The starting design is a 115-residue nanobody that sits against helices and an adjoining loop of a bacterial DUF5615 domain-containing protein, using all three CDRs and part of its framework. Every structure and outcome here is computed, and none has been confirmed by experiment.

Target sequence: MKILIDMNLSPDWVKVFEKYDIEAVHWCNIGSPCEKDTVIMEWARDNKYIVFTHDLDFGSLLAATGMETPSVIQVRTQNILPTSIENLVIFALRQFASELDSGALVTVDKAQSRVRILPIRRD

Starting nanobody: QVQLQESGGGLVQAGGSLRLSCAVSGIAVSRFVIYWYRQAPGKQRELVAIINKKDNILYADSAKGRFTISRDNTKNTVYLQMDNLKPEDTAVYYCNALRSGREYWGQGTQVTVSS

Predicted structure:
Amino acid sequence: MKILIDMNLSPDWVKVFEKYDIEAVHWCNIGSPCEKDTVIMEWARDNKYIVFTHDLDFGSLLAATGMETPSVIQVRTQNILPTSIENLVIFALRQFASELDSGALVTVDKAQSRVRILPIRRD
Amino acid sequence: QVQLQESGGGLVQAGGSLRLSCAVSGIAVSRFVIYWYRQAPGKQRELVAIINKKDNILYADSAKGRFTISRDNTKNTVYLQMDNLKPEDTAVYYCNALRSGREYWGQGTQVTVSS
Repeated sequence: MKILIDMNLSPDWVKVFEKYDIEAVHWCNIGSPCEKDTVIMEWARDNKYIVFTHDLDFGSLLAATGMETPSVIQVRTQNILPTSIENLVIFALRQFASELDSGALVTVDKAQSRVRILPIRRD
Repeated sequence: QVQLQESGGGLVQAGGSLRLSCAVSGIAVSRFVIYWYRQAPGKQRELVAIINKKDNILYADSAKGRFTISRDNTKNTVYLQMDNLKPEDTAVYYCNALRSGREYWGQGTQVTVSS
């Protein structure tokens, strides 16, 4: 399992994932900070990374394009600090590991996490 | 060769306690991220508790305040202390260890909580 952390989440997540033996990289070490979401998604697909983001645009892009990959884990909590949501994120990754490996959109919320198998239906 | 052996399951009345053990052989238990999972019949496997390589501990909401994970390096064992047990805690409990991308599973231990 390899995680690509989007620019809208802290680079500190790399150290958090390391504690759980999860490989992660932050986009700031890969490409332009101003890069388009489509380019980030293409890079993640080609390199077999799961995109970790709090931006709703990645889910919308998956729905619009009908892509089967990359998988995306999307946080929808108000507080996105690692110290506040580490539990939610790690539990979601482990609970849905099989789906994320095959192509899924996982949405993380305080109440519960949800999974949608890719490709997302337009209806 | 790394092997995991769970023990400590059994039948207990609601409100009772059990301590599950996960004995690790081959490599020091401190080198692993250790997970406790449970699976009730016909249900999807559920993550219950985690102890990571830095001794940070995470619990599922269903376990918070009732379950305690711990590690004893001298016995190369991880424990799950389960207090105030409820009938919905009835499941097979599995120890899972992760190191360097490799996963190891125990055979599971049955926990049955009667009302």

Residues are numbered sequentially along each chain, without an antibody numbering scheme. One half of the site is the target's K19, Y20 and D21, met by binder residues including V33, N52, K53 and L98. The other is a helix bearing the target's F91 and R94. There the binder's L47, I50, L58 and A60 gather around F91, while its Y35, N96 and E103 engage R94.

The first variant is I34L, at a CDR1 position with no consistent target contact. The prediction is essentially unchanged, so the starting design remains the current lead. Leucine does not engage the target either, and a new hydrogen bond from binder Y35 to target R94 brings no evident benefit.

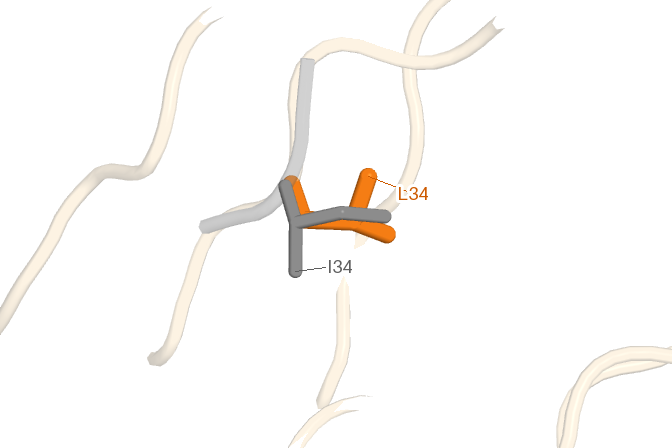
I34L, with the old side chain in gray and the new in orange; target residues, blue in close-ups, are too distant to appear here. These views use one predicted model apiece and draw its polar contacts as dashes; the text goes by what most predictions agree on, which may be fewer bonds.

V33E/N52W changes two residues that rest against target Y20, with N52 also hydrogen bonding to it and touching target K19. The pair is expected to hurt and is dropped. No reliable binding pose emerges. Either a charge or a bulky ring may fit poorly beside Y20, but their effects cannot be separated.

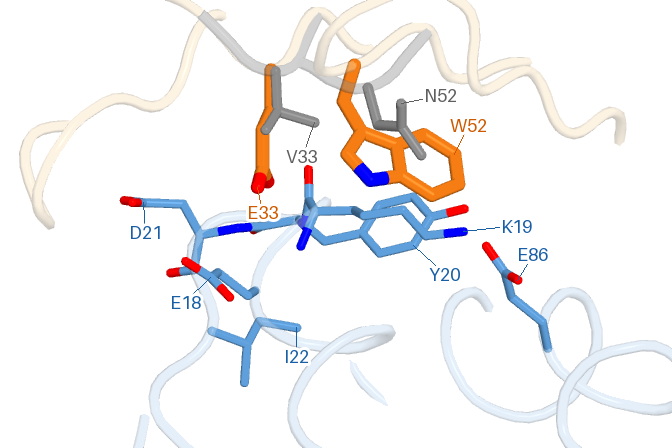
V33E/N52W overlaid on the current lead's pose, near target K19, Y20 and D21.

L58F replaces a CDR2 leucine that touches target Y20, N87, I90 and F91. It brings a predicted gain and becomes the current lead. The phenylalanine lies against target E86, N87 and F91, while binder A60 loses its contact with F91 and binder G101 its hydrogen bond to target D21. A flat aromatic ring probably suits the helix surface around F91 better than a branched chain.

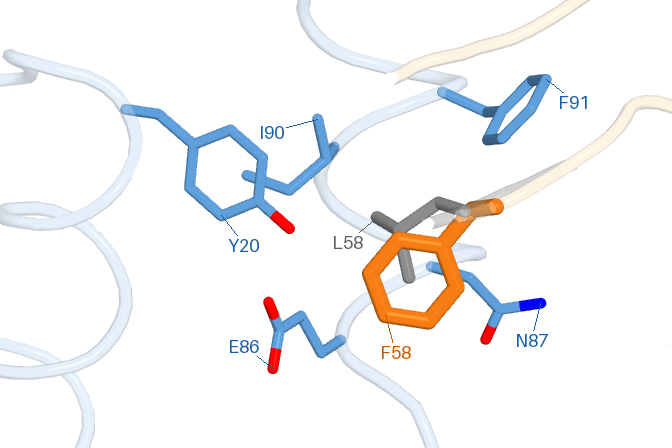
L58F among target Y20, E86, N87, I90 and F91.

V33A/F58W trims the valine on target Y20 and enlarges the ring on target E86, N87 and F91. The result is a large predicted loss, and the nanobody can no longer be placed with confidence. Alanine may leave a gap, tryptophan may crowd the helix, or both.

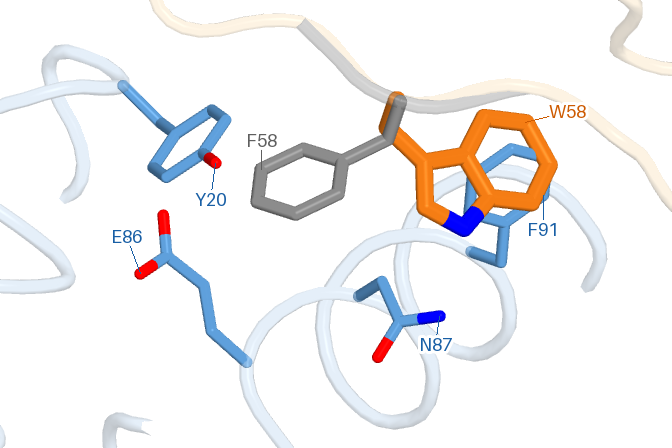
F58W from V33A/F58W, overlaid on the current lead's pose beside target Y20, E86, N87 and F91.

In CDR3, L98E puts an acid where leucine leans on target D21. This is expected to hurt badly. With no dependable pose the cause is uncertain, though repulsion between neighboring carboxylates is a natural suspect.

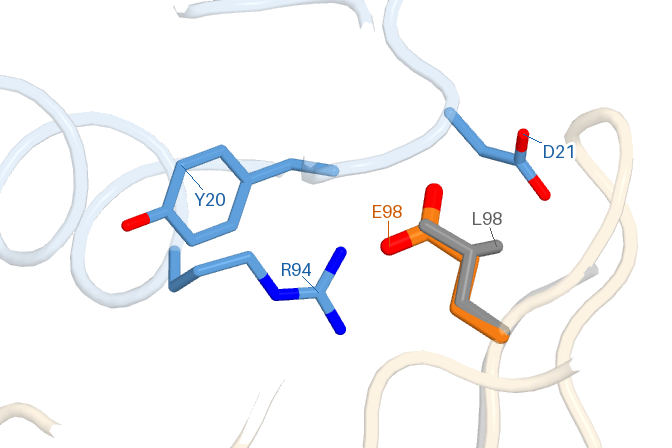
L98E overlaid on the current lead's pose, with target Y20, D21 and R94.

K53N/L98R gives that same position a positive charge and also replaces binder K53, which forms a salt bridge with target D21 and a backbone hydrogen bond with target K19. The predicted loss is large, with no settled arrangement of the two proteins. Removing the salt bridge could be responsible, but so could fitting a long arginine near the target's own R94.

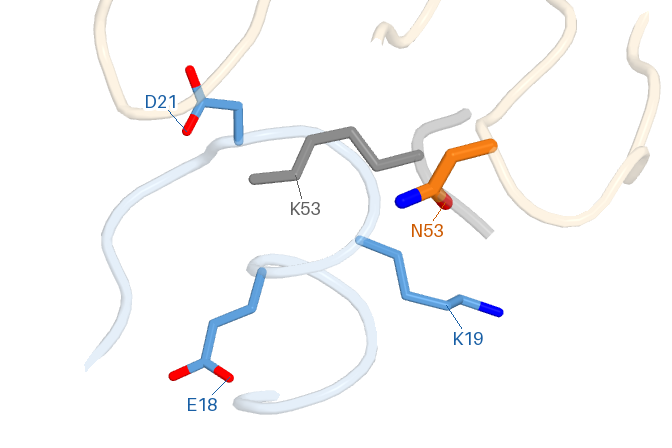
K53N from K53N/L98R, beside target E18, K19 and D21.

Y35W swaps the CDR1 tyrosine lying against target R94 for a bigger aromatic. It is expected to hurt considerably and yields no trustworthy complex. The space beside R94 may be too tight for a double ring.

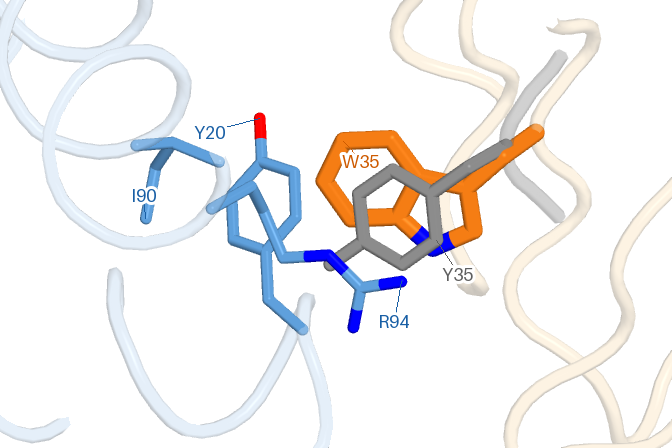
Y35W near target Y20, I90 and R94.

F58N trades the ring on target E86, N87 and F91 for a small polar amide. A large predicted loss follows, leaving the L58F design as the current lead. The pose becomes uncertain, plausibly because asparagine cannot cover F91 as leucine or phenylalanine does.

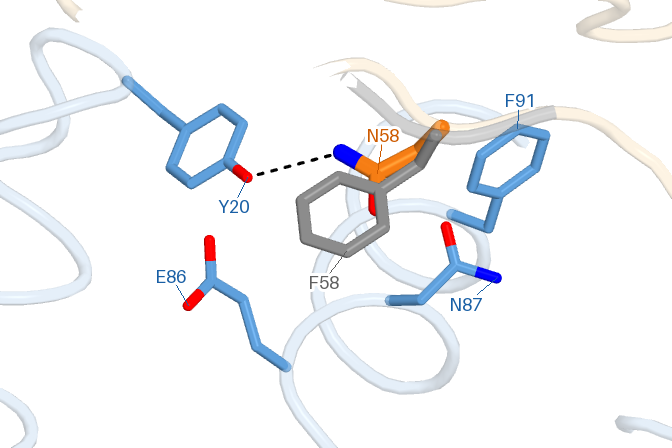
F58N with target Y20, E86, N87 and F91.

S100N/E103D alters two CDR3 residues: S100, whose backbone hydrogen bonds to target D21, and E103, which forms a salt bridge with target R94. Together they are expected to help, and both are carried forward. The new residues make the same interactions as the old, so the contacts do not explain the gain or show which substitution supplies it.

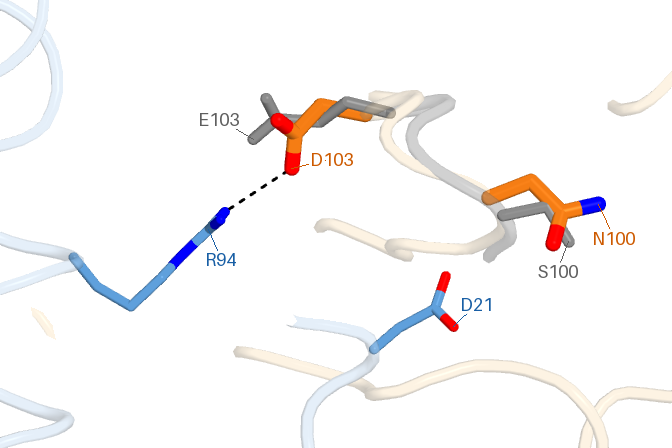
S100N/E103D alongside target D21 and R94.

V33W puts the largest side chain in place of the compact valine against target Y20. The outcome is a large predicted loss. No convincing pose remains, which suggests that there is little spare room over Y20.

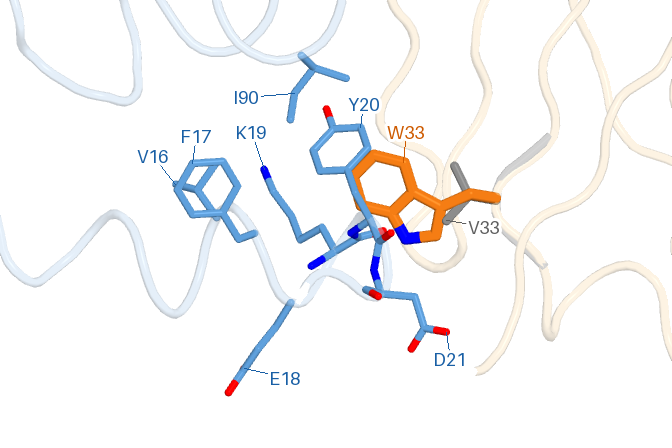
V33W overlaid on the current lead's pose, near target V16 through D21 and I90.

F58L/D103E restores two starting residues, replacing the ring on target E86, N87 and F91 and the aspartate paired with target R94. Going back is expected to hurt substantially. Leucine resumes its contacts with target Y20, N87, I90 and F91, and glutamate keeps the salt bridge. Binder G101 regains its bond to target D21, while binder I50 loses touch with target I90. Only S100N now differs from the start, so that substitution alone apparently cannot account for the progress so far.

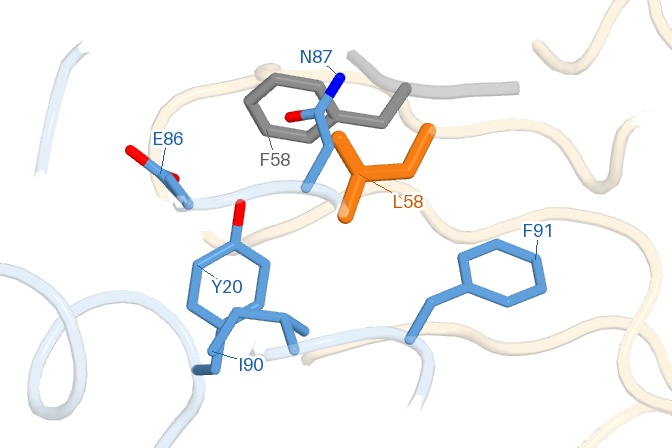
F58L from F58L/D103E, among target Y20, E86, N87, I90 and F91.

D103Y exchanges the acid paired with target R94 for a neutral aromatic. This gives a large predicted loss and no reliable placement. Both aspartate and glutamate form a salt bridge here, so the missing charge is a likely cause, perhaps along with the added bulk.

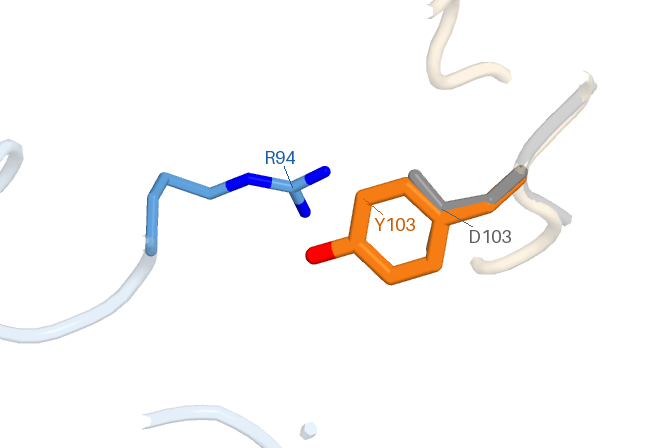
D103Y overlaid on the current lead's pose, next to target R94.

K54E reverses the charge of a CDR2 lysine resting against target K19. The substitution is expected to help, and it joins the current lead. Glutamate still touches K19, with no salt bridge in this model. Replacing a positive charge with a negative one beside a lysine probably improves the local electrostatics even so.

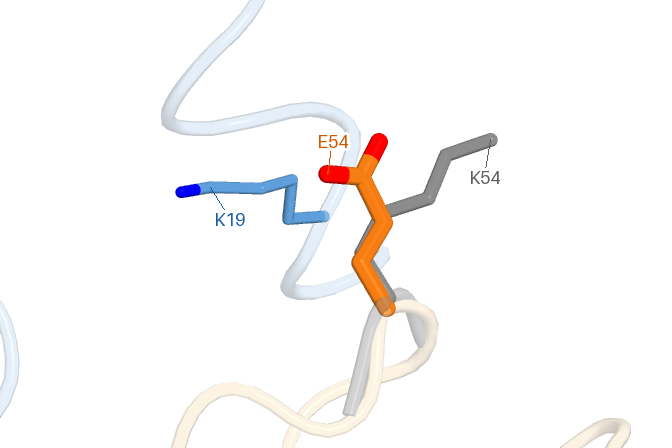
K54E beside target K19.

N52D/F58W puts a charge on the residue that touches target K19 and hydrogen bonds to Y20, and enlarges the ring on target E86, N87 and F91. The predicted loss is large, and the binding geometry is unresolved. Both variants containing F58W have fared badly, but each has a second substitution that could be to blame.

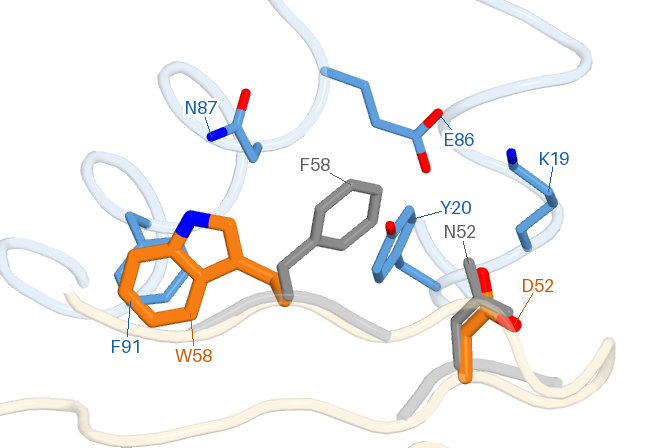
N52D/F58W overlaid on the current lead's pose, with target K19, Y20, E86, N87 and F91.

N52G removes the side chain that meets target K19 and Y20 altogether. It is expected to hurt and is not kept. The nanobody still docks, but glycine makes no lasting contact. Binder N56 switches its hydrogen bond from K19 to Y20, and binder F58 also reaches Y20. These adjustments seem unable to replace the asparagine's close fit and hydrogen bond.

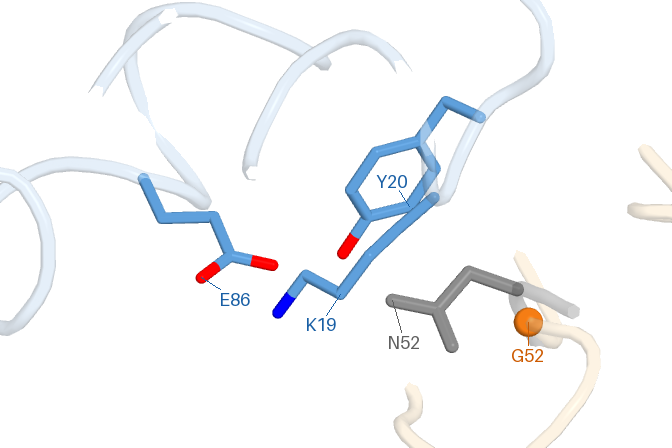
N52G near target K19, Y20 and E86.

F32L changes a CDR1 residue that has no regular contact with the target. It produces a predicted gain and becomes the current lead. Leucine stays off the target too, yet contacts shift elsewhere. Binder E54 forms a salt bridge with target K19, binder L98 meets target R94, and binder Y37 moves its hydrogen bond to R94's backbone. Meanwhile, binder N52 and K53 each lose an interaction with K19. The effect is presumably indirect, perhaps through how the loops settle.

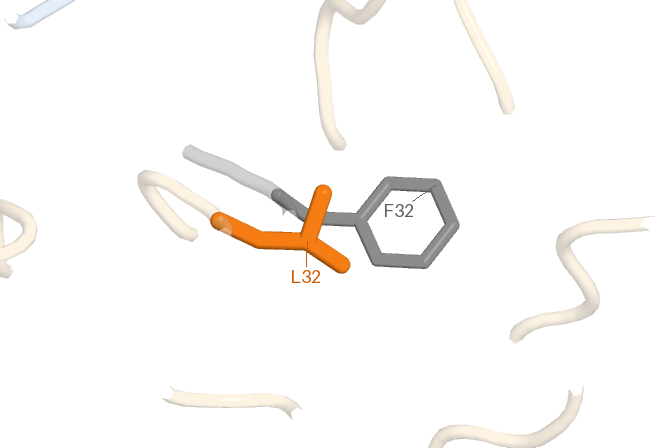
F32L, with no target residue close enough to be drawn.

L98E now appears in a different setting, with the leucine lying against target R94. Here it is expected to hurt severely. This time there is a pose to inspect: the glutamate forms a salt bridge with R94, while binder E54 loses its bridge to target K19. A new ion pair may not repay the cost of giving up nonpolar packing and bringing an acid near target D21.

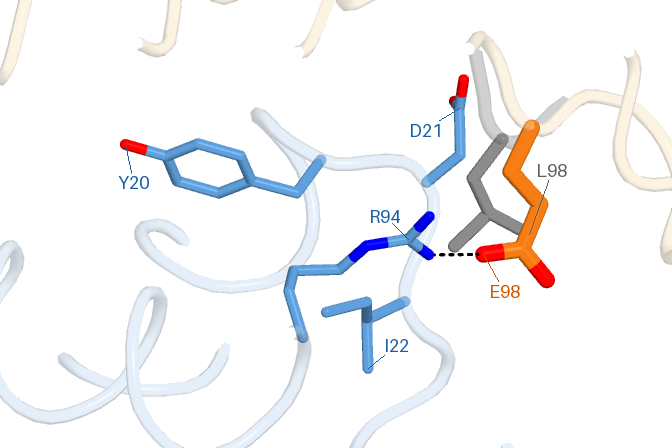
L98E among target Y20, D21, I22 and R94.

N56G/L98Y removes a CDR2 side chain that by now has no stable target contact and puts an aromatic in place of the leucine on target R94. The pair is a predicted gain, and both substitutions enter the current lead. Glycine stays out of contact, while tyrosine spans target D21, I22 and R94 and hydrogen bonds to the backbone of target M1. Binder K53 adds contacts with target E18, K19 and D21, although binder E54 loses its salt bridge and binder L47 no longer touches R94. Tyrosine's broad, uncharged ring and polar tip offer a plausible explanation, but glycine may contribute by letting CDR2 adjust.

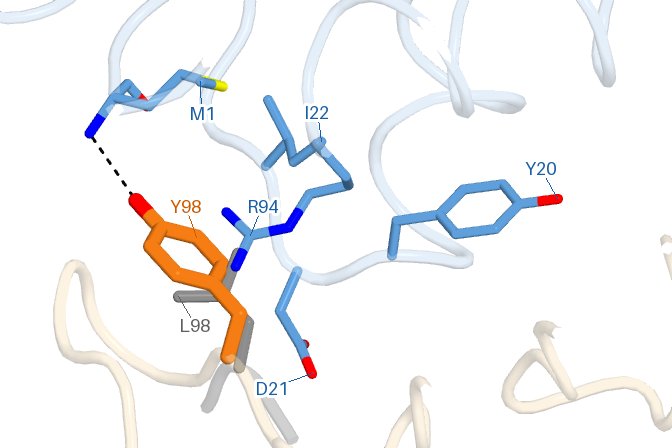
L98Y from N56G/L98Y, with target M1, Y20, D21, I22 and R94.

N52Y introduces a ring where asparagine touches and hydrogen bonds to target Y20. It is expected to hurt greatly, so the current lead stands. No credible pose is found. Since glycine also loses ground here, the position seems to need both modest size and a well-placed polar group.

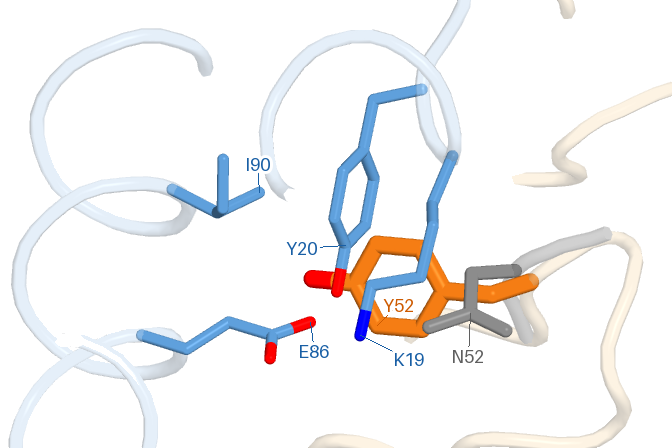
N52Y overlaid on the current lead's pose, near target K19, Y20, E86 and I90.

The best design overall is F32L/K54E/N56G/L58F/L98Y/S100N/E103D, a large predicted gain over the start, with a confidently modelled interface.

Final nanobody: QVQLQESGGGLVQAGGSLRLSCAVSGIAVSRLVIYWYRQAPGKQRELVAIINKEDGIFYADSAKGRFTISRDNTKNTVYLQMDNLKPEDTAVYYCNAYRNGRDYWGQGTQVTVSS

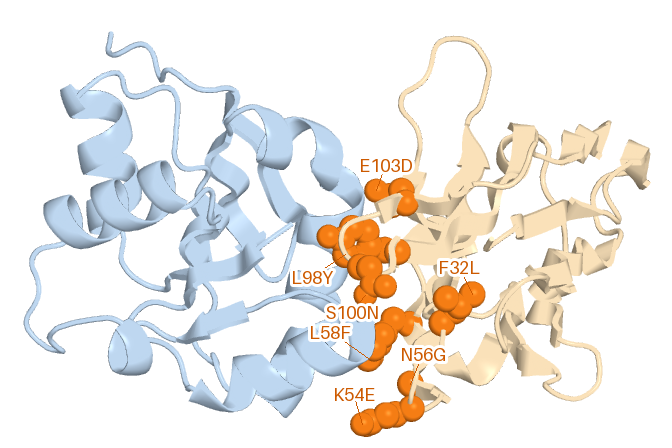
The whole final complex, with the target in pale blue, the binder in pale orange and the side chains that differ from the start as orange spheres.

The predictions favor a binder that covers the target's two aromatic residues, Y20 and F91, and complements the charges around them. Against Y20, that means compact side chains: valine at binder position 33 and a hydrogen-bonding asparagine at 52. Against F91, it means phenylalanine at 58, supported by the binder's L47 and I50. Target R94 is best met by an acid at 103, aspartate in the best design, together with binder Y35 and N96. An uncharged residue suits 98, where tyrosine links the two halves of the site. Lysine at 53 pairs with target D21, and glutamate at 54 faces target K19. Residues outside the contact surface deserve attention too, as leucine at 32 shows.

The predictions argue against large rings at 33 or 52, glycine at 52, tryptophan at 35, a small polar residue at 58, an acid at 98 and an aromatic in place of the acid at 103. Tryptophan at 58 and the removal of K53 are also suspect, though neither is tested alone.